# Designing a minibinder against a MEKHLA domain-containing protein

The surface this binder covers is mostly a helical stretch near the N terminus of the target, a MEKHLA domain-containing protein from the Terrabacteria group. Leucine, isoleucine and methionine side chains form a hydrophobic strip there, bordered by lysines, with a polar patch from later in the chain at one end. The binder has 67 residues in three helices.

Target sequence: MIIKLYLLDKIKPKITEISFMIPPVPDTNNQFYLGHINLLRQSYERLIGKTFGPKDLTGLSLAQAIYKAPYVVVSHSTEPDPVFNYANLTAQKLFEFPWAEFCQLPSRQSAEVPNQMERQQLLDTVTRKGFIENYQGIRIAKSGRRFWIKNVTVWNLYDTDGIYQGQGAIYSHWETIG

Starting binder: MSNLRKKVYKLLKRVFEELRGEEVSEEEMKEIFDYFMDVLKKNGVSEEDLEYFEKLWDKFYEEYKKQ

Here is the predicted structure of the unmutated complex.
């Protein structure tokens, strides 16, 4: 049976567009998203005055260490319903989302809505300072499993021109609920 | 619903609109389907989403066969 070559030549490039919809998993080929890791670190230092991640590492070794760290690092983008744009391995395991799914997930879908007072206090602090430390809240894994995250630092991301790029979070403590 | 599911839905809509005026054999459709699933797999799509997209493809293909 002869397959019409012109049909496949017409359709396959459209399907290949999927490859641009899914950011590749962090690895050496993309330097473990070093540019983004630098954005996380520079924003953290500028706002909080502390070093993000291992202070003796820079470049590729830093980006790799963050991706493989035993603590959670996540971030989301700038749109009104922000989608995650980074999640290290520990985050992927904790939330039960592999990278491809995590990077398509609106951040609100992974969290329980805090009460109005708690939500307002978070928004006020982050708007005023650009960051909050010692935040806590309830998060929801893909399976529906609920867990408490504690001692969370949340900070706004700004590029070198001061333009808002989204928000990051880092934490090393969580507890399963129920 | 994930952003990926919405994006792939829109893609499949465009693909099947392109196929609408074509006589596509079952063998050709299988070739295109296999390519679609292969691209998803190579880009790290979860097994759960692969199942979802297979069912989504089947829905589009059933509509295609009715024309």
């Amino acid at each position: 049976m002869i397959i019409k070559l012109y049909l496949l030549d017409k359709i396959k490039p459209k399907i290949t567009e999927i490859s641009f919809m899914i950011p590749p998993v962090p690895d050496t080929n993309n330097q473990f998203y070093l540019g983004h890791i630098n954005l996380l670190r520079q924003s953290y230092e500028r706002l909080i005055g502390k070093t993000f991640g291992p202070k003796d590492l820079t470049g590729l070794s830093l980006a790799q260490a963050i991706y493989k760290a035993p603590y959670v690092v996540v971030s989301h983008s700038t749109e009104p319903d922000p989608v995650f744009n980074y999640a290290n391995l520990t985050a992927q395991k904790l939330f039960e989302f592999p990278w491809a799914e995590f990077c398509q997930l609106p951040s609100r879908q992974s969290a329980e809505v805090p009460n109005q007072m708690e939500r307002q206090q978070l928004l006020d602090t982050v708007t005023r300072k650009g960051f909050i430390e010692n935040y806590q809240g309830i998060r929801i894994a893909k399976s529906g499993r609920r867990f408490w995250i504690k001692n969370v630092t949340v900070w706004n991301l700004y590029d070198t021109d001061g333009i808002y790029q989204g928000q990051g979070a880092i934490y090393s403590h969580w507890e399963t609920i129920g | 619903m994930s952003n990926l599911r919405k994006k792939v839905y829109k893609l499949l809509k465009r693909v099947f609109e392109e196929l609408r005026g074509e006589e596509v054999s079952e063998e050709e459709m299988k070739e295109i389907f296999d390519y679609f699933m292969d691209v998803l797999k190579k880009n790290g799509v979860s097994e759960e989403d692969l199942e979802y997209f297979e069912k989504l493809w089947d829905k589009f293909y059933e509509e295609y066969k009715k024309q």

All structures and changes in binding described here are computed, and none has been checked by experiment. Each candidate is made from, and compared with, the best design so far, called the template.

## The hydrophobic strip and its borders

The first candidate, E18->R with L19->G, is far less likely to bind, by the model. In the template, binder E18 forms a salt bridge with target K10, and binder L19 packs against target I11. The candidate cannot be placed reliably, so its contacts are unknown. Arginine plausibly repels the lysines, while glycine removes packing and loosens the helix.

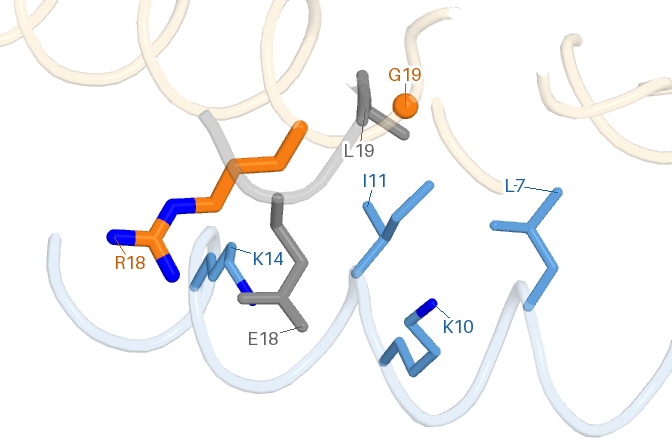
E18->R and L19->G near target K10, I11 and K14, with old side chains gray, new ones orange and target residues blue. Dashes in these pictures mark polar contacts in a single prediction; the discussion ignores those that don't recur across predictions.

Combining N3->I, E31->V, I32->L and Y35->H leaves predicted binding about the same. Binder L32 adds target I15 to its contacts, and H35 keeps the tyrosine's hydrogen bond to target T16. However, binder V31 cannot form the salt bridge to target K12, and I3 only grazes target Q104. Gains and losses may cancel, and the template stays.

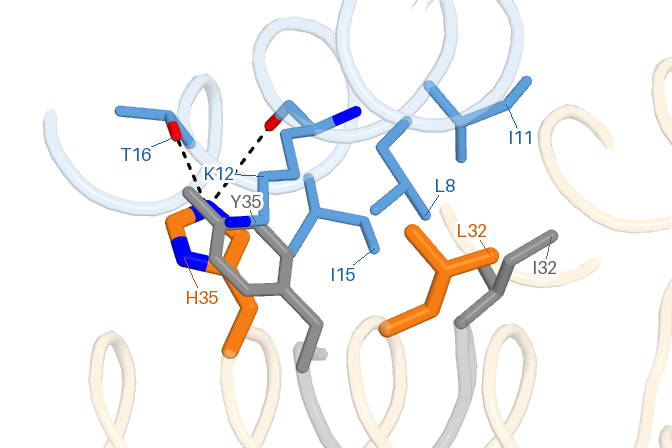
Y35->H and I32->L beside target L8, I11, K12, I15 and T16.

## The patch around target Q104

S2->P with D49->N is predicted to improve binding greatly. Binder D49 sits close to the like charge of target E101, whereas the neutral N49 hydrogen-bonds to target Q104. Trading repulsion for a hydrogen bond is a likely explanation, although P2, which makes no lasting target contact, could help by shaping the start of helix 1. This candidate becomes the template.

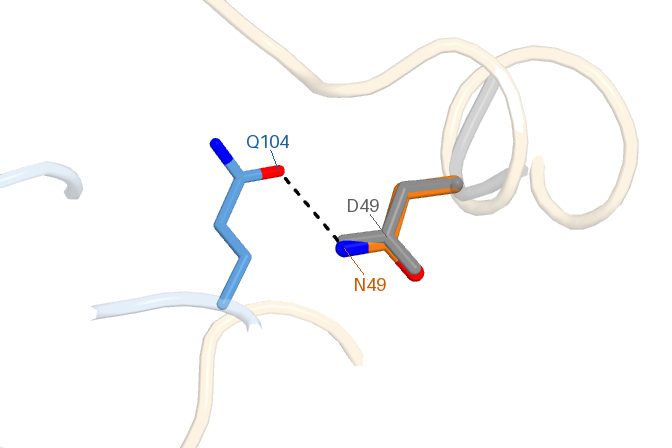
D49->N beside target Q104.

L4->Y with E28->W underperforms badly in silico. Binder L4 nestles against target M21, I22 and Q104, but tyrosine loses M21. Across the interface, binder W28 lies on target I3 and L8 instead of K4. The binder shifts, suggesting that the bulky rings do not fit the original arrangement.

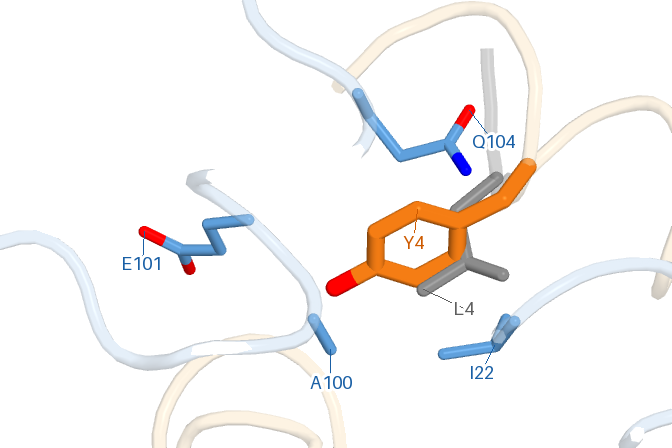
L4->Y near target I22, A100, E101 and Q104.

## The centre of the strip

The candidate carrying L11->S and N43->G is predicted to bind far more weakly. Binder L11 touches target K14, I15, I18 and M21, while the small, polar serine reaches only I18. Binder G43 gives up packing on target S19 for a backbone hydrogen bond to target A100, and the binder moves. Lost hydrophobic burial probably contributes.

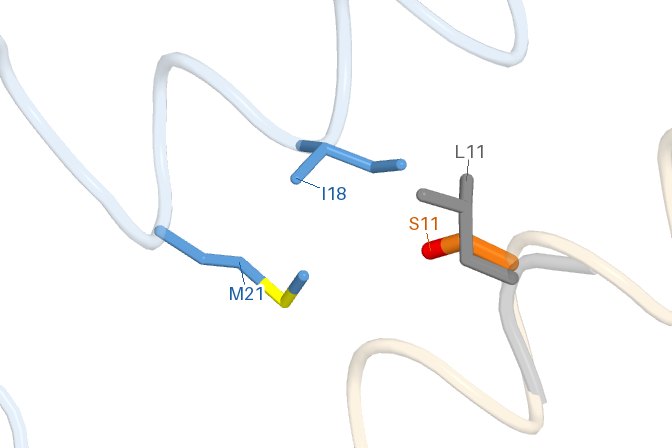
L11->S beside target I18 and M21.

Together, L4->M, E18->M, E22->M and V39->A are predicted to impair binding severely. Binder M18 still lies against target K10 and K14 but cannot form the glutamate's salt bridges. Binder M4 loses target M21, and A39 hardly reaches target I15 and I18. The added packing of binder M22 on target K10 apparently cannot compensate.

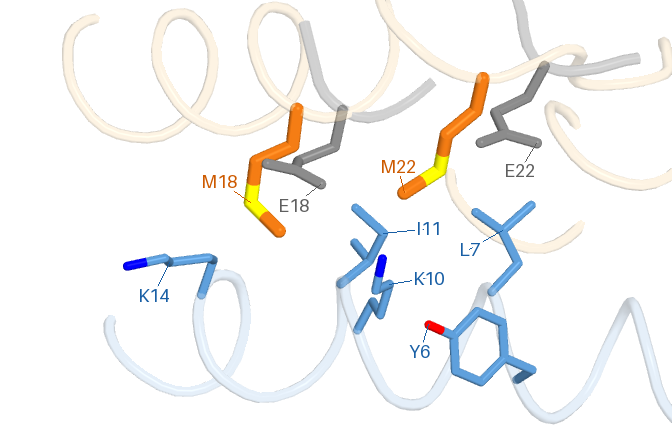
E18->M and E22->M among target Y6, L7, K10, I11 and K14.

## The binder's N terminus and loops

M1->Y with V24->E makes no appreciable difference in silico. The binder's first residue trades target P23 for target Y33, and binder E24 settles against target L7, which valine only brushes. These peripheral contacts seem to matter little, and neither mutation is kept.

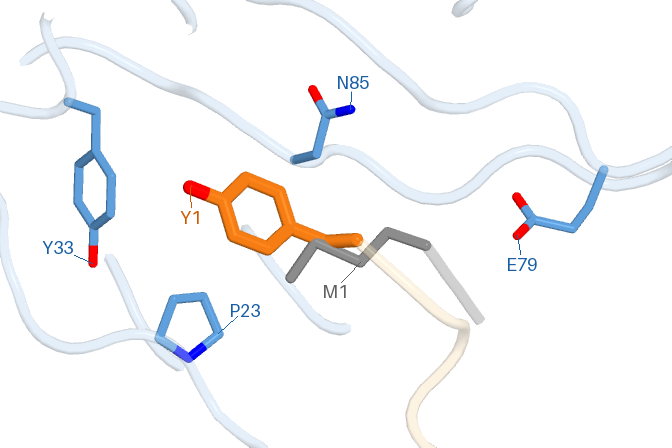
M1->Y with target P23, Y33, E79 and N85.

With L4->D and N43->D, the binder is much less likely to bind, by the model. No dependable placement emerges. In the template, binder L4 covers target M21 and I22, and binder N43 rests on target S19. Charged aspartates would be costly to strip of water on this largely nonpolar surface, which may explain the result.

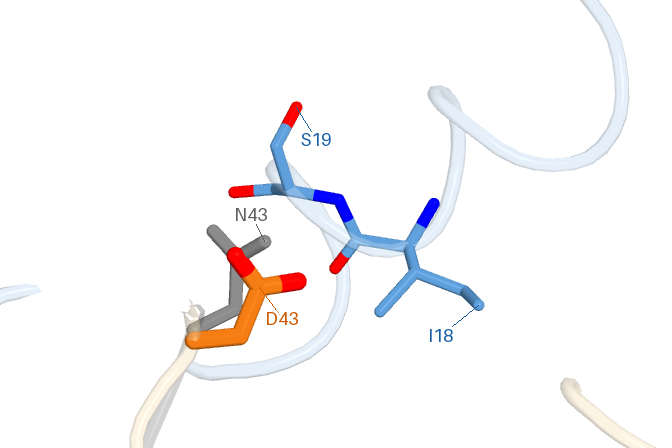
N43->D near target I18 and S19, with the candidate laid onto the template's pose.

The set M1->N, R14->V, E23->K and G44->V underperforms in silico. Binder V14 packs on target K14 but forfeits the arginine's salt bridge to target E17. Binder V44 loses the backbone hydrogen bond to target Q104, perhaps because a branched side chain strains this loop. Binder N1 loses target P23, and position 23 stays without a steady partner.

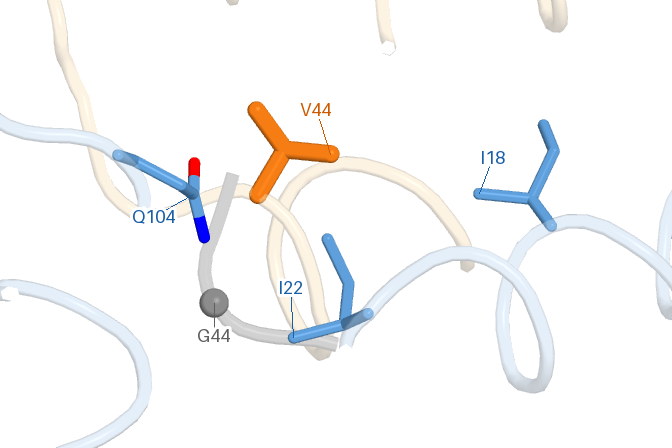
G44->V near target I18, I22 and Q104.

## Helix 2 along the strip

A candidate with N3->A, E22->Y, E23->Q and I32->Y is predicted to bind more weakly. Binder Y22 extends its packing from target L7 to I3 and Y6, and binder Y32 adds target I11. Meanwhile binder A3 loses target V83, and binder E18 loses its salt bridge to target K10. More packing need not help, possibly because it disturbs nearby charge pairs.

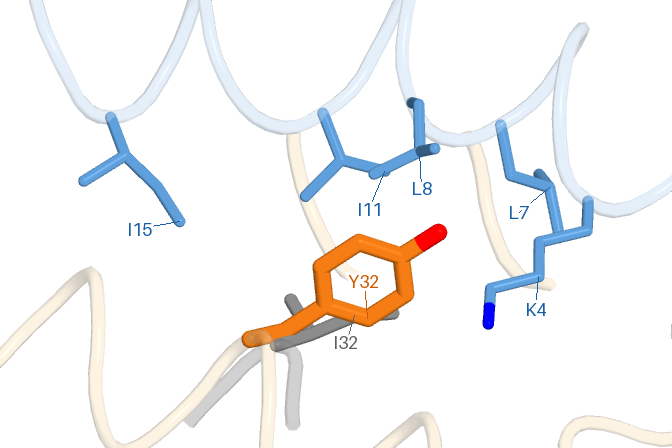
I32->Y among target K4, L7, L8, I11 and I15.

Predicted binding holds about level with K7->R and V39->E, and the template stays. Binder R7 lies on target M21 just as lysine does. Binder E39 keeps target I15 but loses I18, which binder N43 now touches. Glutamate's carbon stem may supply packing that the earlier alanine could not.

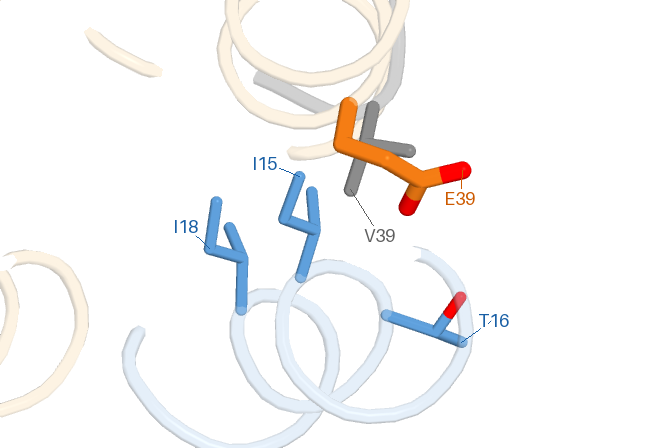
V39->E beside target I15, T16 and I18.

R20->K, Y35->I, G44->A and D58->K together outperform the template in silico. Binder I35 gives up target K12 but retains I15, a natural partner for an aliphatic side chain. Binder A44 preserves the backbone hydrogen bond to target Q104, and K20 and K58 have no lasting target contacts. Binder E28 gains packing on target I2 and I3. No single mutation can be credited, and all four pass into the new template.

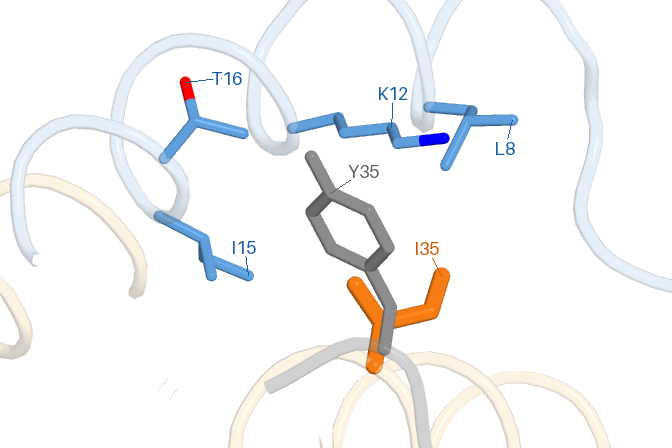
Y35->I near target L8, K12, I15 and T16.

## The polar contacts at either end

Introducing E23->R and E48->D has essentially no predicted effect on binding, so neither is kept. Binder position 23 hydrogen-bonds to target K4 through its backbone, which may explain why a reversed charge is tolerated. The shorter binder D48 loses the hydrogen bond to target Q109, apparently at little cost.

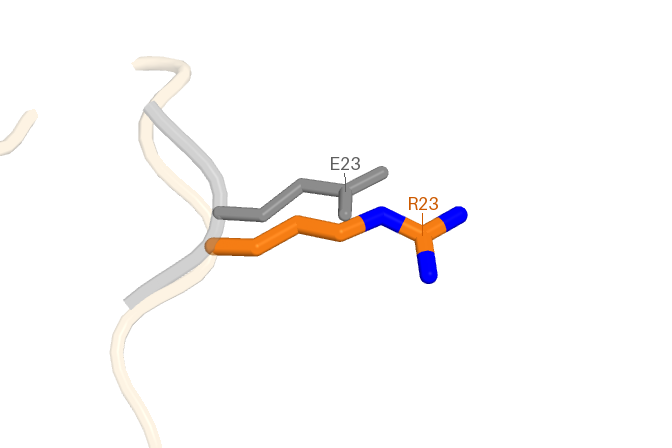
E23->R, with no target residue close enough to be drawn.

E18->D, E22->M, S46->Y and N49->T yield a binder predicted to bind much more weakly. Binder D18 keeps the salt bridge to target K14 but no longer packs against it. Binder M22 loses the hydrogen bond to target Y6 and the salt bridge to K10. Binder T49 still bonds to target Q104, while Y46 does so only through its backbone. Binder L11 also loses target I15 and M21, so the damage may extend to the centre.

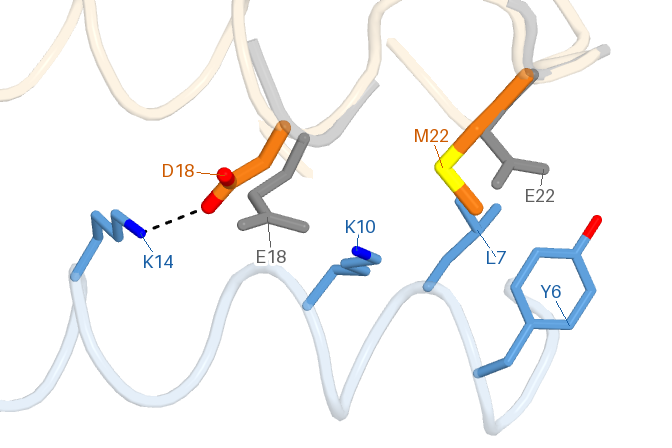
E22->M and E18->D beside target Y6, L7, K10 and K14.

The combination M1->F, E22->Y, E28->R and E48->H is predicted to impair binding. Binder R28 puts a positive charge beside target K4, losing the glutamate's salt bridge and backbone hydrogen bond there. Binder Y22 retains only target L7, and H48 scarcely meets target Q109. New packing of binder F1 on target Y33 and N85 seems insufficient to offset these losses.

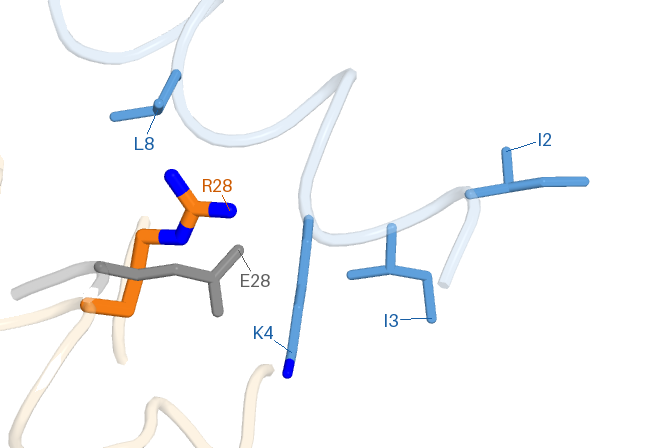
E28->R near target I2, I3, K4 and L8.

## The whole interface

The best design carries S2->P, R20->K, Y35->I, G44->A, D49->N and D58->K. It is predicted to bind far more tightly than the starting binder, with a confidently modelled interface.

Final binder: MPNLRKKVYKLLKRVFEELKGEEVSEEEMKEIFDIFMDVLKKNAVSEENLEYFEKLWKKFYEEYKKQ

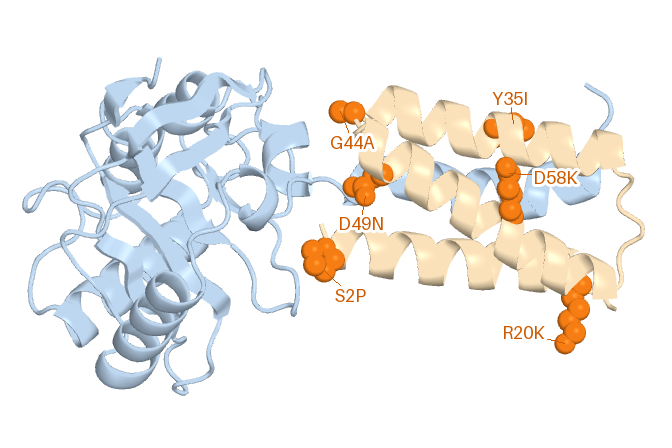
The final complex, with the target pale blue, the binder pale orange and side chains that differ from the start as orange spheres.

Since mutations always come in groups, preferences at single positions are inferences. The predictions favor a hydrophobic centre, with binder L4 and L11 covering target I15, I18, M21 and I22, and binder V15, L19, I32, I35, F36, V39 and L40 lining the strip. Around it they favor complementary charges: binder E18, E22 and E28 opposite target K14, K10 and K4, and binder R14 opposite target E17. At target Q104 they favor a small residue at binder position 44, serine at 46 and a neutral hydrogen-bonding side chain at 49.

The predictions argue against small or polar replacements for binder L4 and L11, a bulky ring at position 4, glycine or aspartate at 43, and acid at 49 near target E101. They also disfavor exchanging the lysine-facing glutamates for hydrophobic or positive residues, even when the replacement adds packing.